Designing a minibinder against a bacterial cupin

The target is a bacterial cupin domain-containing protein: MIIKGGELPASGGRKPYPIEGRQVPIQHFVVRVTTPDNPFPPHKHEQGELWYIIEGQAIVTLDGQDHLVEAGDLIVLEPWVEHGLRAEGQVTWICMG

The starting binder is a 74-residue minibinder: MSFYEELDDAVQEAGFVFGAAPDPEAAEAAFERVYDALMDRLRRKGTSERQLEHAREQMEAVLDWLRRNMPPSQ

Structure prediction before any mutation:
Amino acid sequence: MIIKGGELPASGGRKPYPIEGRQVPIQHFVVRVTTPDNPFPPHKHEQGELWYIIEGQAIVTLDGQDHLVEAGDLIVLEPWVEHGLRAEGQVTWICMG
Amino acid sequence: MSFYEELDDAVQEAGFVFGAAPDPEAAEAAFERVYDALMDRLRRKGTSERQLEHAREQMEAVLDWLRRNMPPSQ
């Protein structure tokens, strides 16, 4: 199956791809847009995640330490690692797990 | 949606509504609506008490972070 991203609803900088119930190794796939006005504050949970930077630059906080990331970077979030993302400009990125 | 997807979405929405609010009282009220909606969704799904407590703790930490880092802009 093919999910056409141009046909999907997007709001608040969030575009979820409908993969619920598909027999694939991940449960969610969301394209997010972050700007200075809508940060993704640090938080943590048991489930691991992958974040991939499509375009732009971001500051990723991992367990209280800030890291500059850019397009092409993959952020590997193992269980319970505190994680957040903010940007001084616009960053487009994928949140999946 | 999974528990952590629900939590992640609420965290993003909280950042958005808090930053867009015209004043601190409106920012707190907007956050409260996001928090209440999250907890209602989690309860309807039969989420365990342990996970409900975890969500509460994370959202409280998020609110504290927003208070320190995101003054309402308009």

The binder meets the site mainly with its first and third helices. Helix 1 lies across the target's positively charged Arg14 and Arg32 and the rings of His28, Phe40, His43 and His45. Helix 3 covers the target loop carrying Pro39, Pro41, Pro42 and Lys44.

Every structure and outcome here is a computer prediction, untested by experiment. Each variant makes one or more swaps in the template, the best binder so far.

1. M1N against the template is a tie in predicted binding. At the binder's N-terminus, Met1 only grazes the target's Arg14 and Glu20, while Asn1 hydrogen-bonds to Glu20 through its backbone. That bond brings no clear benefit, so Met1 stays.

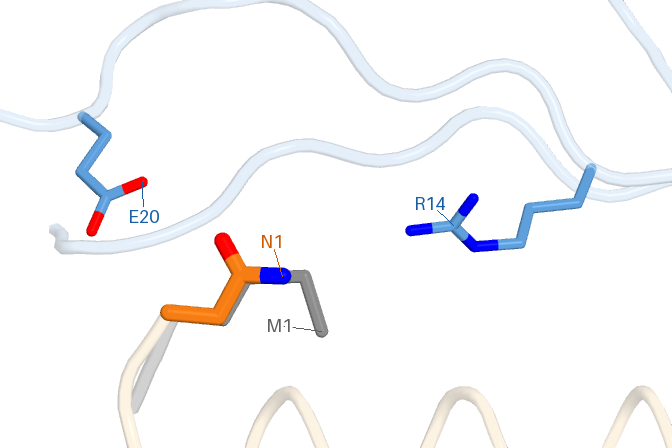
M1N near target Arg14 and Glu20, with the old side chain in gray, the new one in orange and target residues in blue. Throughout, dashed lines are the polar contacts of just the one model drawn; the text counts only contacts that most of the models share.

2. The variant with Q58R, V62A, L66A and M70A is dropped, as it is predicted to bind far worse. In the template, Gln58 on helix 3 holds target Lys44, Val62 and Leu66 rest on target Pro41, and Met70 in the following loop covers target Asp37 and Pro39. The variant cannot be placed reliably on the target. Losing the greasy cover over the prolines is a plausible cause, though the swaps cannot be judged separately.

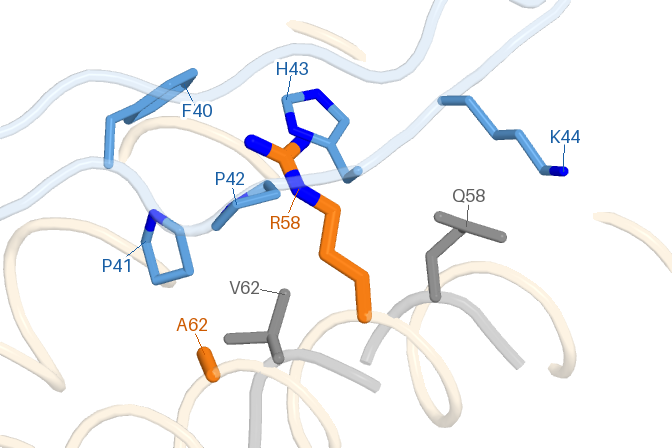
Q58R and V62A beside the target loop from Phe40 to Lys44.

3. Combining E5L, D8A, Q51K and H54K seems to hurt predicted binding badly. On the template's helix 1, Glu5 touches target His28, and Asp8 hydrogen-bonds to target His43 and His45. On helix 3, His54 bonds to the target's Lys44 backbone and leans on Trp80, while the binder's Gln51 has no regular partner. Lost hydrogen bonds may be responsible, but the modelled complex is too uncertain to show it.

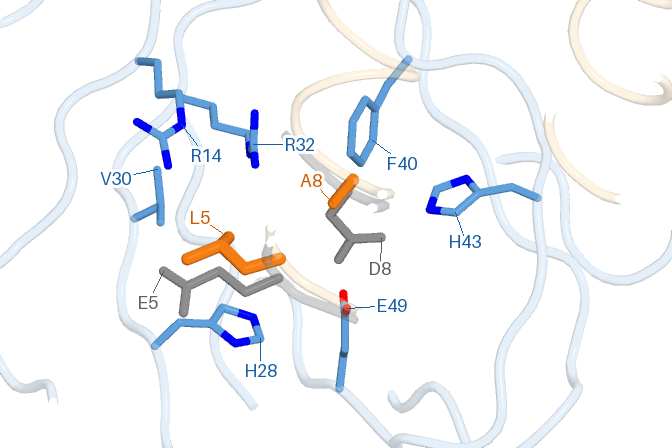
D8A and E5L with target residues including His28, Phe40, His43 and Glu49.

4. As a result of E5W, D8L, Q12E and Q58I, predicted affinity falls steeply, and no dependable binding position emerges. The template's Gln12, on helix 1, hydrogen-bonds to the target's Arg32 and the backbones of Gly12 and Gly13. Glutamate lacks glutamine's ability to donate such bonds, and the side chains of binder Leu8 and Ile58 cannot form them at all. Any of these changes could contribute.

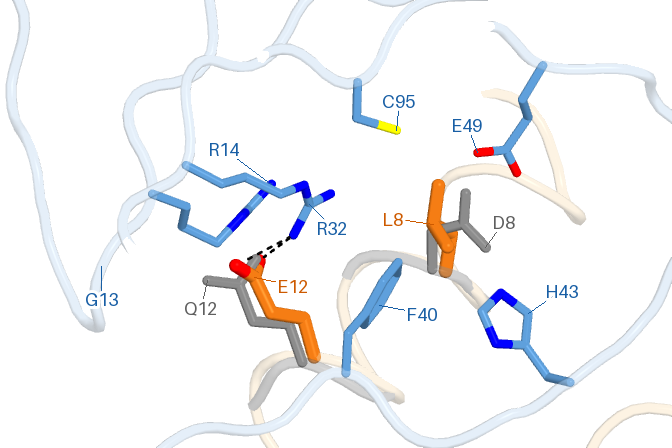
Q12E and D8L with target residues including Gly13, Arg32, Phe40 and His43.

5. With Q58S, modelled binding comes out weaker than the template's. Binder Gln58 both lies against target Lys44 and hydrogen-bonds to its backbone, whereas serine hardly reaches it. Binder Leu7 also loses touch with target His45. Serine is polar, but probably too short for this gap.

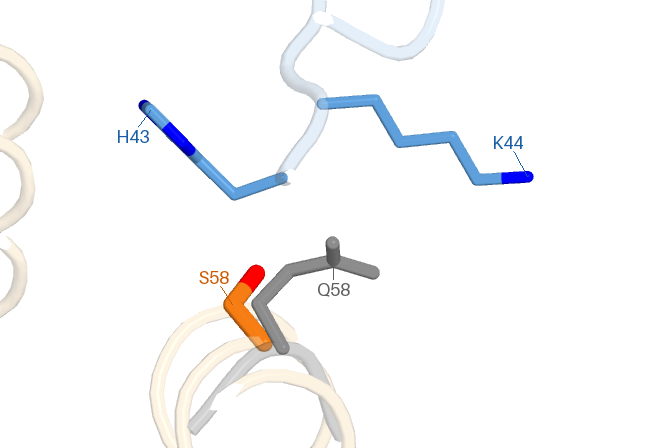
Q58S beside target His43 and Lys44.

6. V11G against the template gives the template a large predicted advantage. Val11, on binder helix 1, nestles among the target's Phe40, Pro41 and His43, and with glycine the binder finds no convincing placement. Removing the side chain likely empties a hydrophobic niche, and glycine may also loosen the helix.

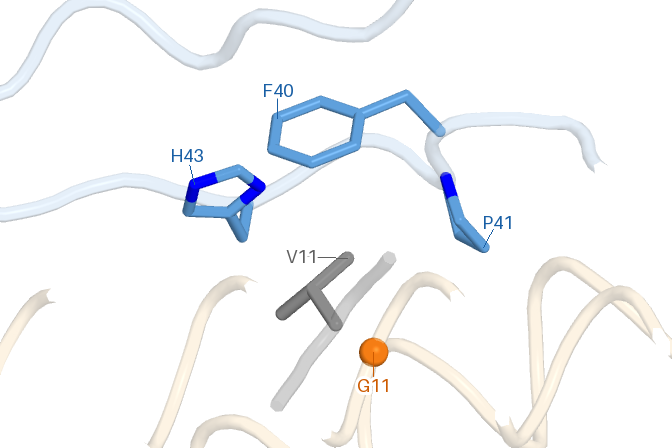
V11G among target Phe40, Pro41 and His43.

7. The Q51K variant brings no real gain or loss in predicted binding, and the template stands. Neither side chain keeps hold of the target from this spot on helix 3. This suggests that the other swaps caused the decline in variant 3.

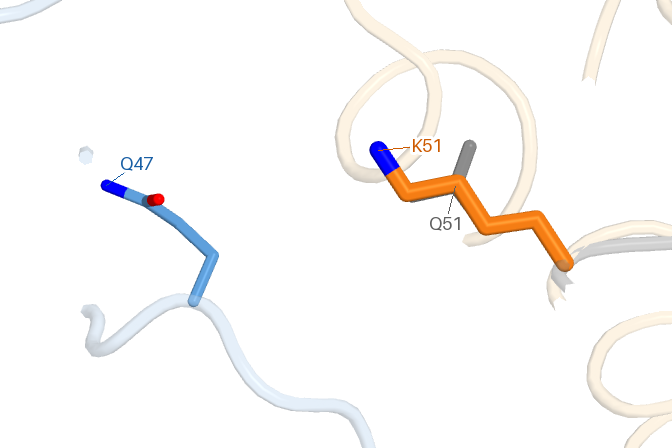
Q51K shown with target Gln47.

8. The L7Q swap seems to hurt computed binding. Leu7, on binder helix 1, sits against target His45, while glutamine only brushes that residue and Lys44. Binder Gln12 also loses its bond to the target's Gly13 backbone. A nonpolar side chain may fit the histidine ring better than a flexible amide.

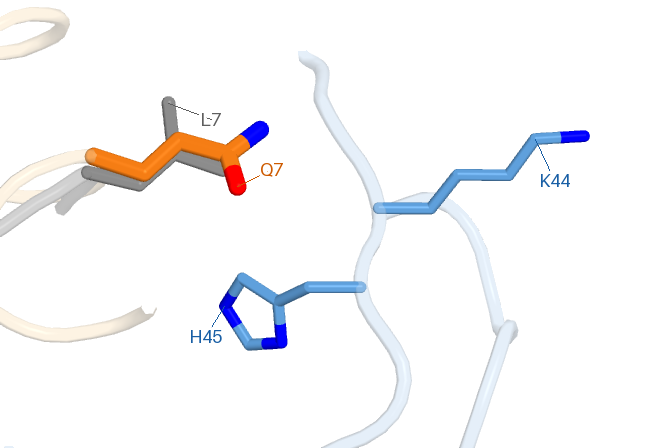
L7Q beside target Lys44 and His45.

9. As a result of Q58N, predicted affinity decreases. Asparagine keeps the hydrogen bond to the backbone of target Lys44 but, being a carbon shorter than glutamine, no longer lies against that residue. The bond alone appears insufficient.

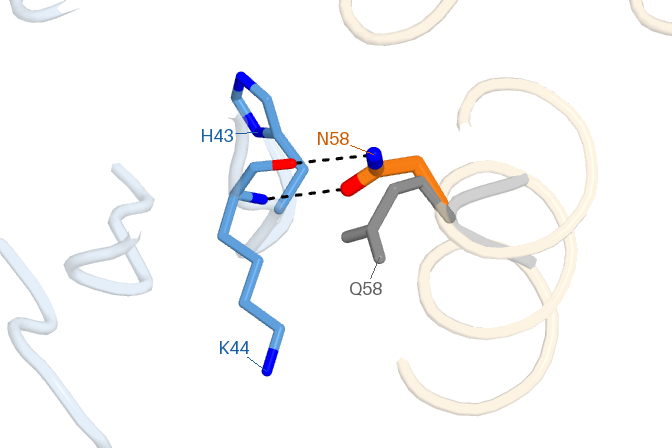
Q58N beside target His43 and Lys44.

10. With Q58M, binding is expected to be weaker than the template's. Methionine settles on target His43 and gives up the contacts with Lys44, while binder Leu7 parts from target His45. Taken with serine and asparagine, this suggests that position 58 needs both glutamine's reach and its polar tip.

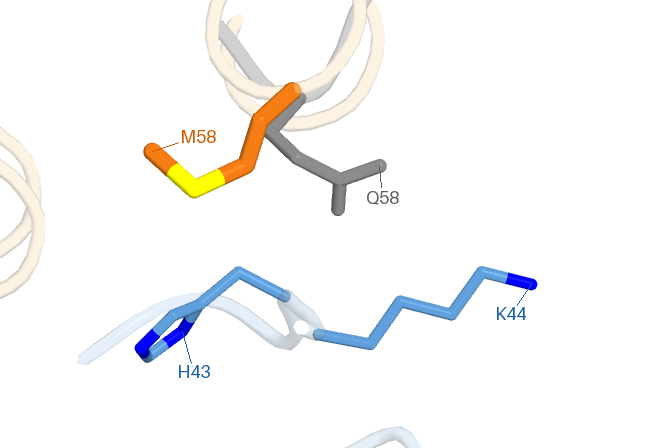
Q58M beside target His43 and Lys44.

11. M1V against the template is a predicted tie, so the swap is not kept. Like asparagine, valine makes a backbone hydrogen bond to target Glu20. Elsewhere, binder Glu5 moves away from that like charge, and binder Gln12 loses its bond to target Gly12. The side chain at position 1 seems to matter little.

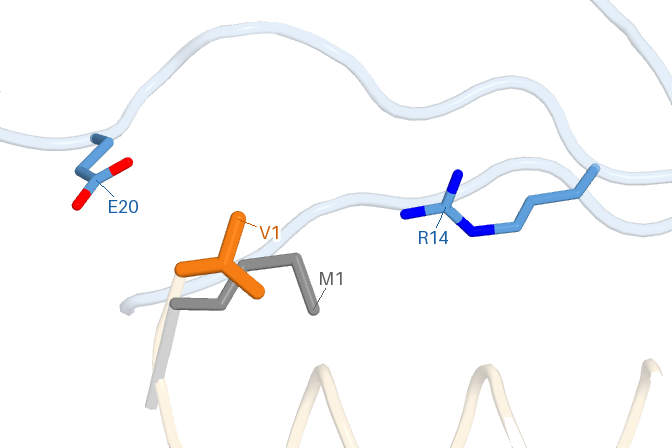
M1V near target Arg14 and Glu20.

12. The F16A variant is a keeper, predicted to bind better, and becomes the template. Phe16, on binder helix 1, presses on target Asn38, whereas alanine only skims that residue and Asp37. The contacts do not explain the gain, though a bulky ring may be awkward beside this polar loop.

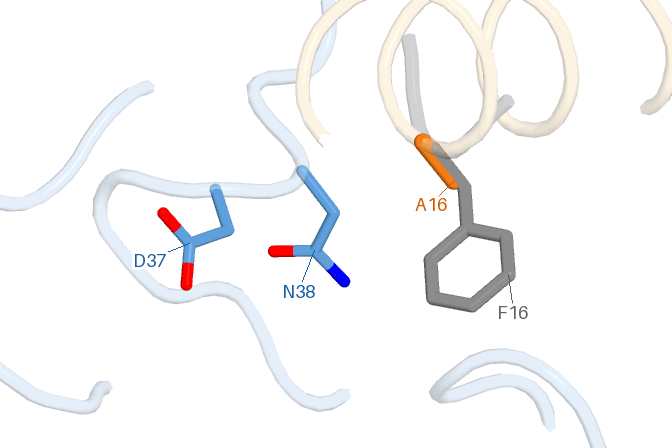
F16A beside target Asp37 and Asn38.

13. Together, E5I, V11Y, Q12D and Q58D seem to hurt predicted binding severely, leaving no trustworthy model of the complex. Tyrosine may overfill the space that binder Val11 occupies by target Phe40. The aspartates shorten the side chains that reached target Arg32 and Lys44. No single swap can be blamed.

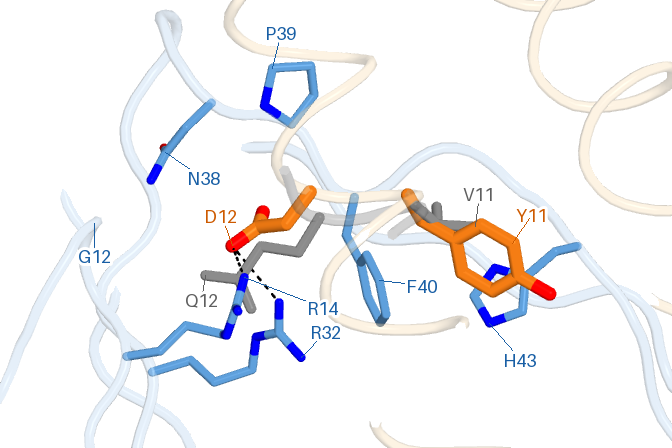
Q12D and V11Y with target residues including Arg14, Arg32, Phe40 and His43.

14. As a result of E13D, predicted affinity increases, and the swap joins F16A in the template. Glu13, on binder helix 1, has no lasting partner, but the shorter aspartate forms a salt bridge with target Arg14. Binder Gln12 gains hydrogen bonds to the target's Arg14 and Val33 backbone while losing its bond to Gly12. The backbone of binder Ala16 bonds to target Asn38, and binder Leu7 leaves target His45. Since the charge is unchanged, its placement probably makes the difference.

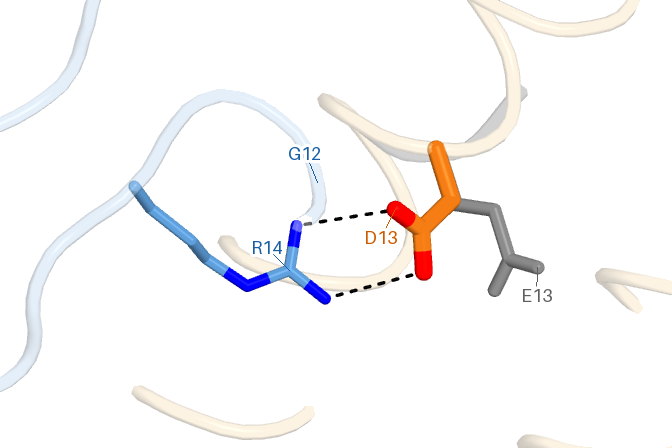
E13D near target Gly12 and Arg14.

15. With D13A, modelled binding comes out far weaker than the template's. The salt bridge to target Arg14 disappears, as do binder Gln12's bonds to target Arg14 and Gly13, and binder Met1's bond to target Glu20. Restored contacts with target His45 and Gly12 apparently do not compensate.

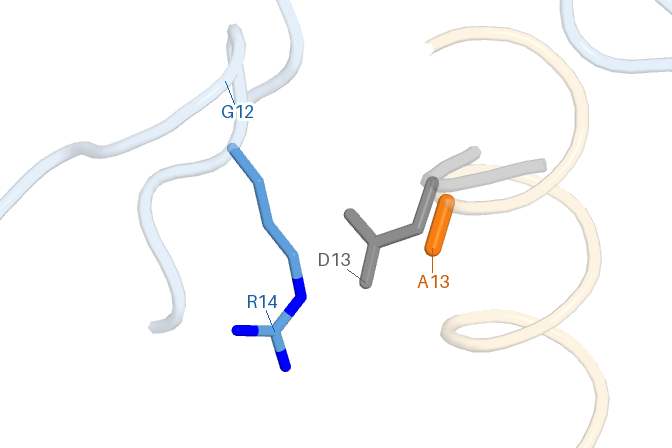
D13A near target Gly12 and Arg14.

16. D13N against the template leaves the template far ahead in predicted binding. Asparagine has nearly aspartate's shape but no charge, and it fails to hold target Arg14. Binder Asp9 also loses its salt bridge to target Arg32, and binder Gln12 its bonds to target Arg14 and Val33. The negative charge at position 13 seems to support a wider network.

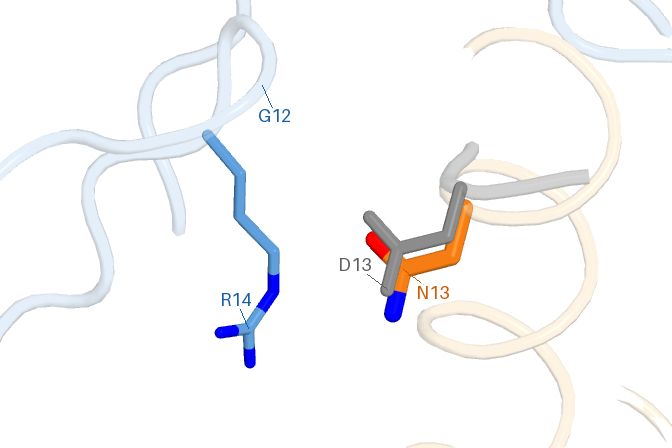
D13N near target Gly12 and Arg14.

17. The E5V variant shows neither gain nor loss in computed binding and is set aside. In this template, Glu5 touches target His28 and Val30, and valine keeps only the His28 contact. The charge at position 5 looks dispensable.

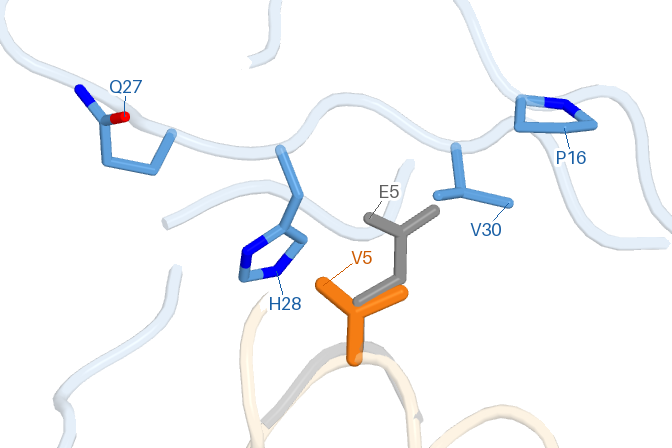
E5V with target Pro16, Gln27, His28 and Val30.

18. The Y4D swap seems to hurt predicted binding. On binder helix 1, aspartate keeps tyrosine's contacts with target His45 and Gln47 and adds a hydrogen bond to the Gln47 backbone. Further along, however, binder Gln12 and Ala16 lose their bonds to target Arg14, Val33 and Asn38. A ring at position 4 may help seat the whole helix.

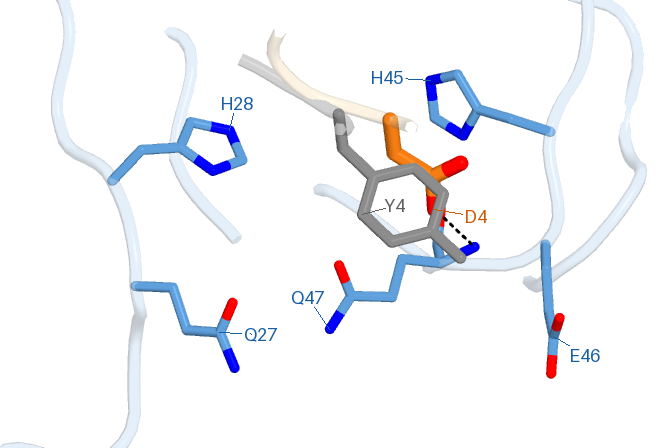
Y4D with target residues including His28, His45 and Gln47.

19. As a result of S2P, Y4H, E5A and E32Q, predicted affinity increases, and all four swaps enter the template. Binder His4 keeps tyrosine's contacts with the target's His45 and Gln47, adds packing against His28 and Glu49, and hydrogen-bonds to His28, as tyrosine does in the starting design. Pro2, in the binder's opening loop, still touches target Gln27, and binder Ala5 keeps target His28 but not Val30. Position 32, on binder helix 2, remains outside the interface. Binder Leu7 now meets target His43 and His45, while binder Gln12 loses its bond to target Val33. Y4H is a tempting explanation, but no variant isolates it.

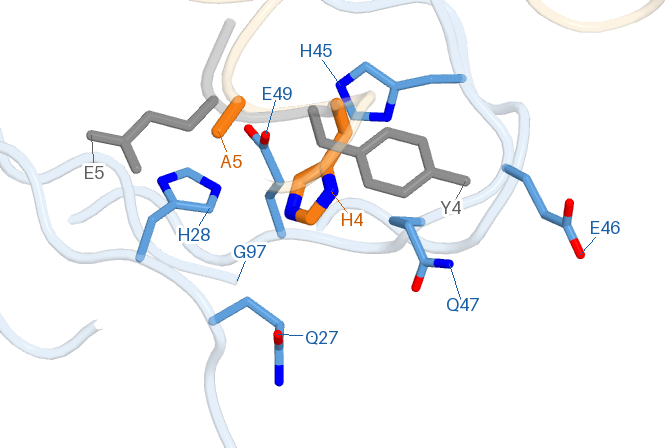
Y4H and E5A with target residues including His28, His45, Gln47 and Glu49.

Variant 19 is the best design overall and is predicted to bind far better than the start. It carries S2P, Y4H, E5A, E13D, F16A and E32Q: MPFHAELDDAVQDAGAVFGAAPDPEAAEAAFQRVYDALMDRLRRKGTSERQLEHAREQMEAVLDWLRRNMPPSQ

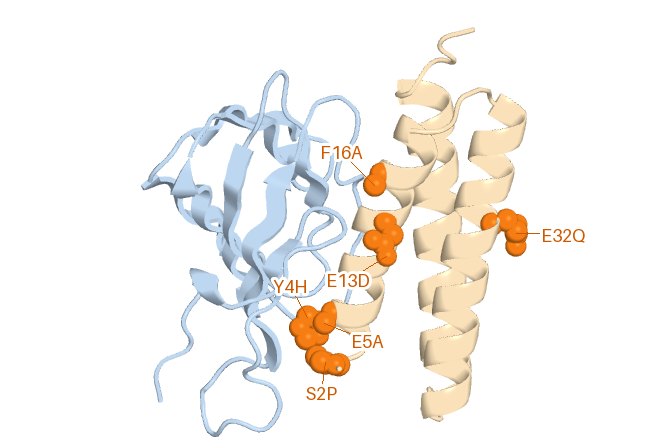
The final complex, with the target in pale blue, the binder in pale orange and side chains that differ from the start as orange spheres.

So what does this target want? Facing its Arg14 and Arg32, the predictions favor acidic and hydrogen-bonding side chains: the binder's Asp9, Gln12 and Asp13. The evidence is clearest at position 13, where aspartate beats glutamate and far outperforms the neutral replacements tried. The predictions also favor hydrophobic Val11 and Leu7 against the target's Phe40 to His45 stretch, glutamine at binder position 58 to reach target Lys44, a ring at binder position 4 and a small residue at 16.

The binder's Asp8 and His54 add hydrogen bonds, and its Val62, Trp65, Leu66 and Met70 cover the target's prolines, though none of these is tested alone. Binder positions 1, 5 and 51 appear tolerant. The swaps to avoid, by these predictions, are those that neutralize Asp13, strip Val11 to glycine, make Leu7 polar, put aspartate at position 4, or take either length or polarity from Gln58.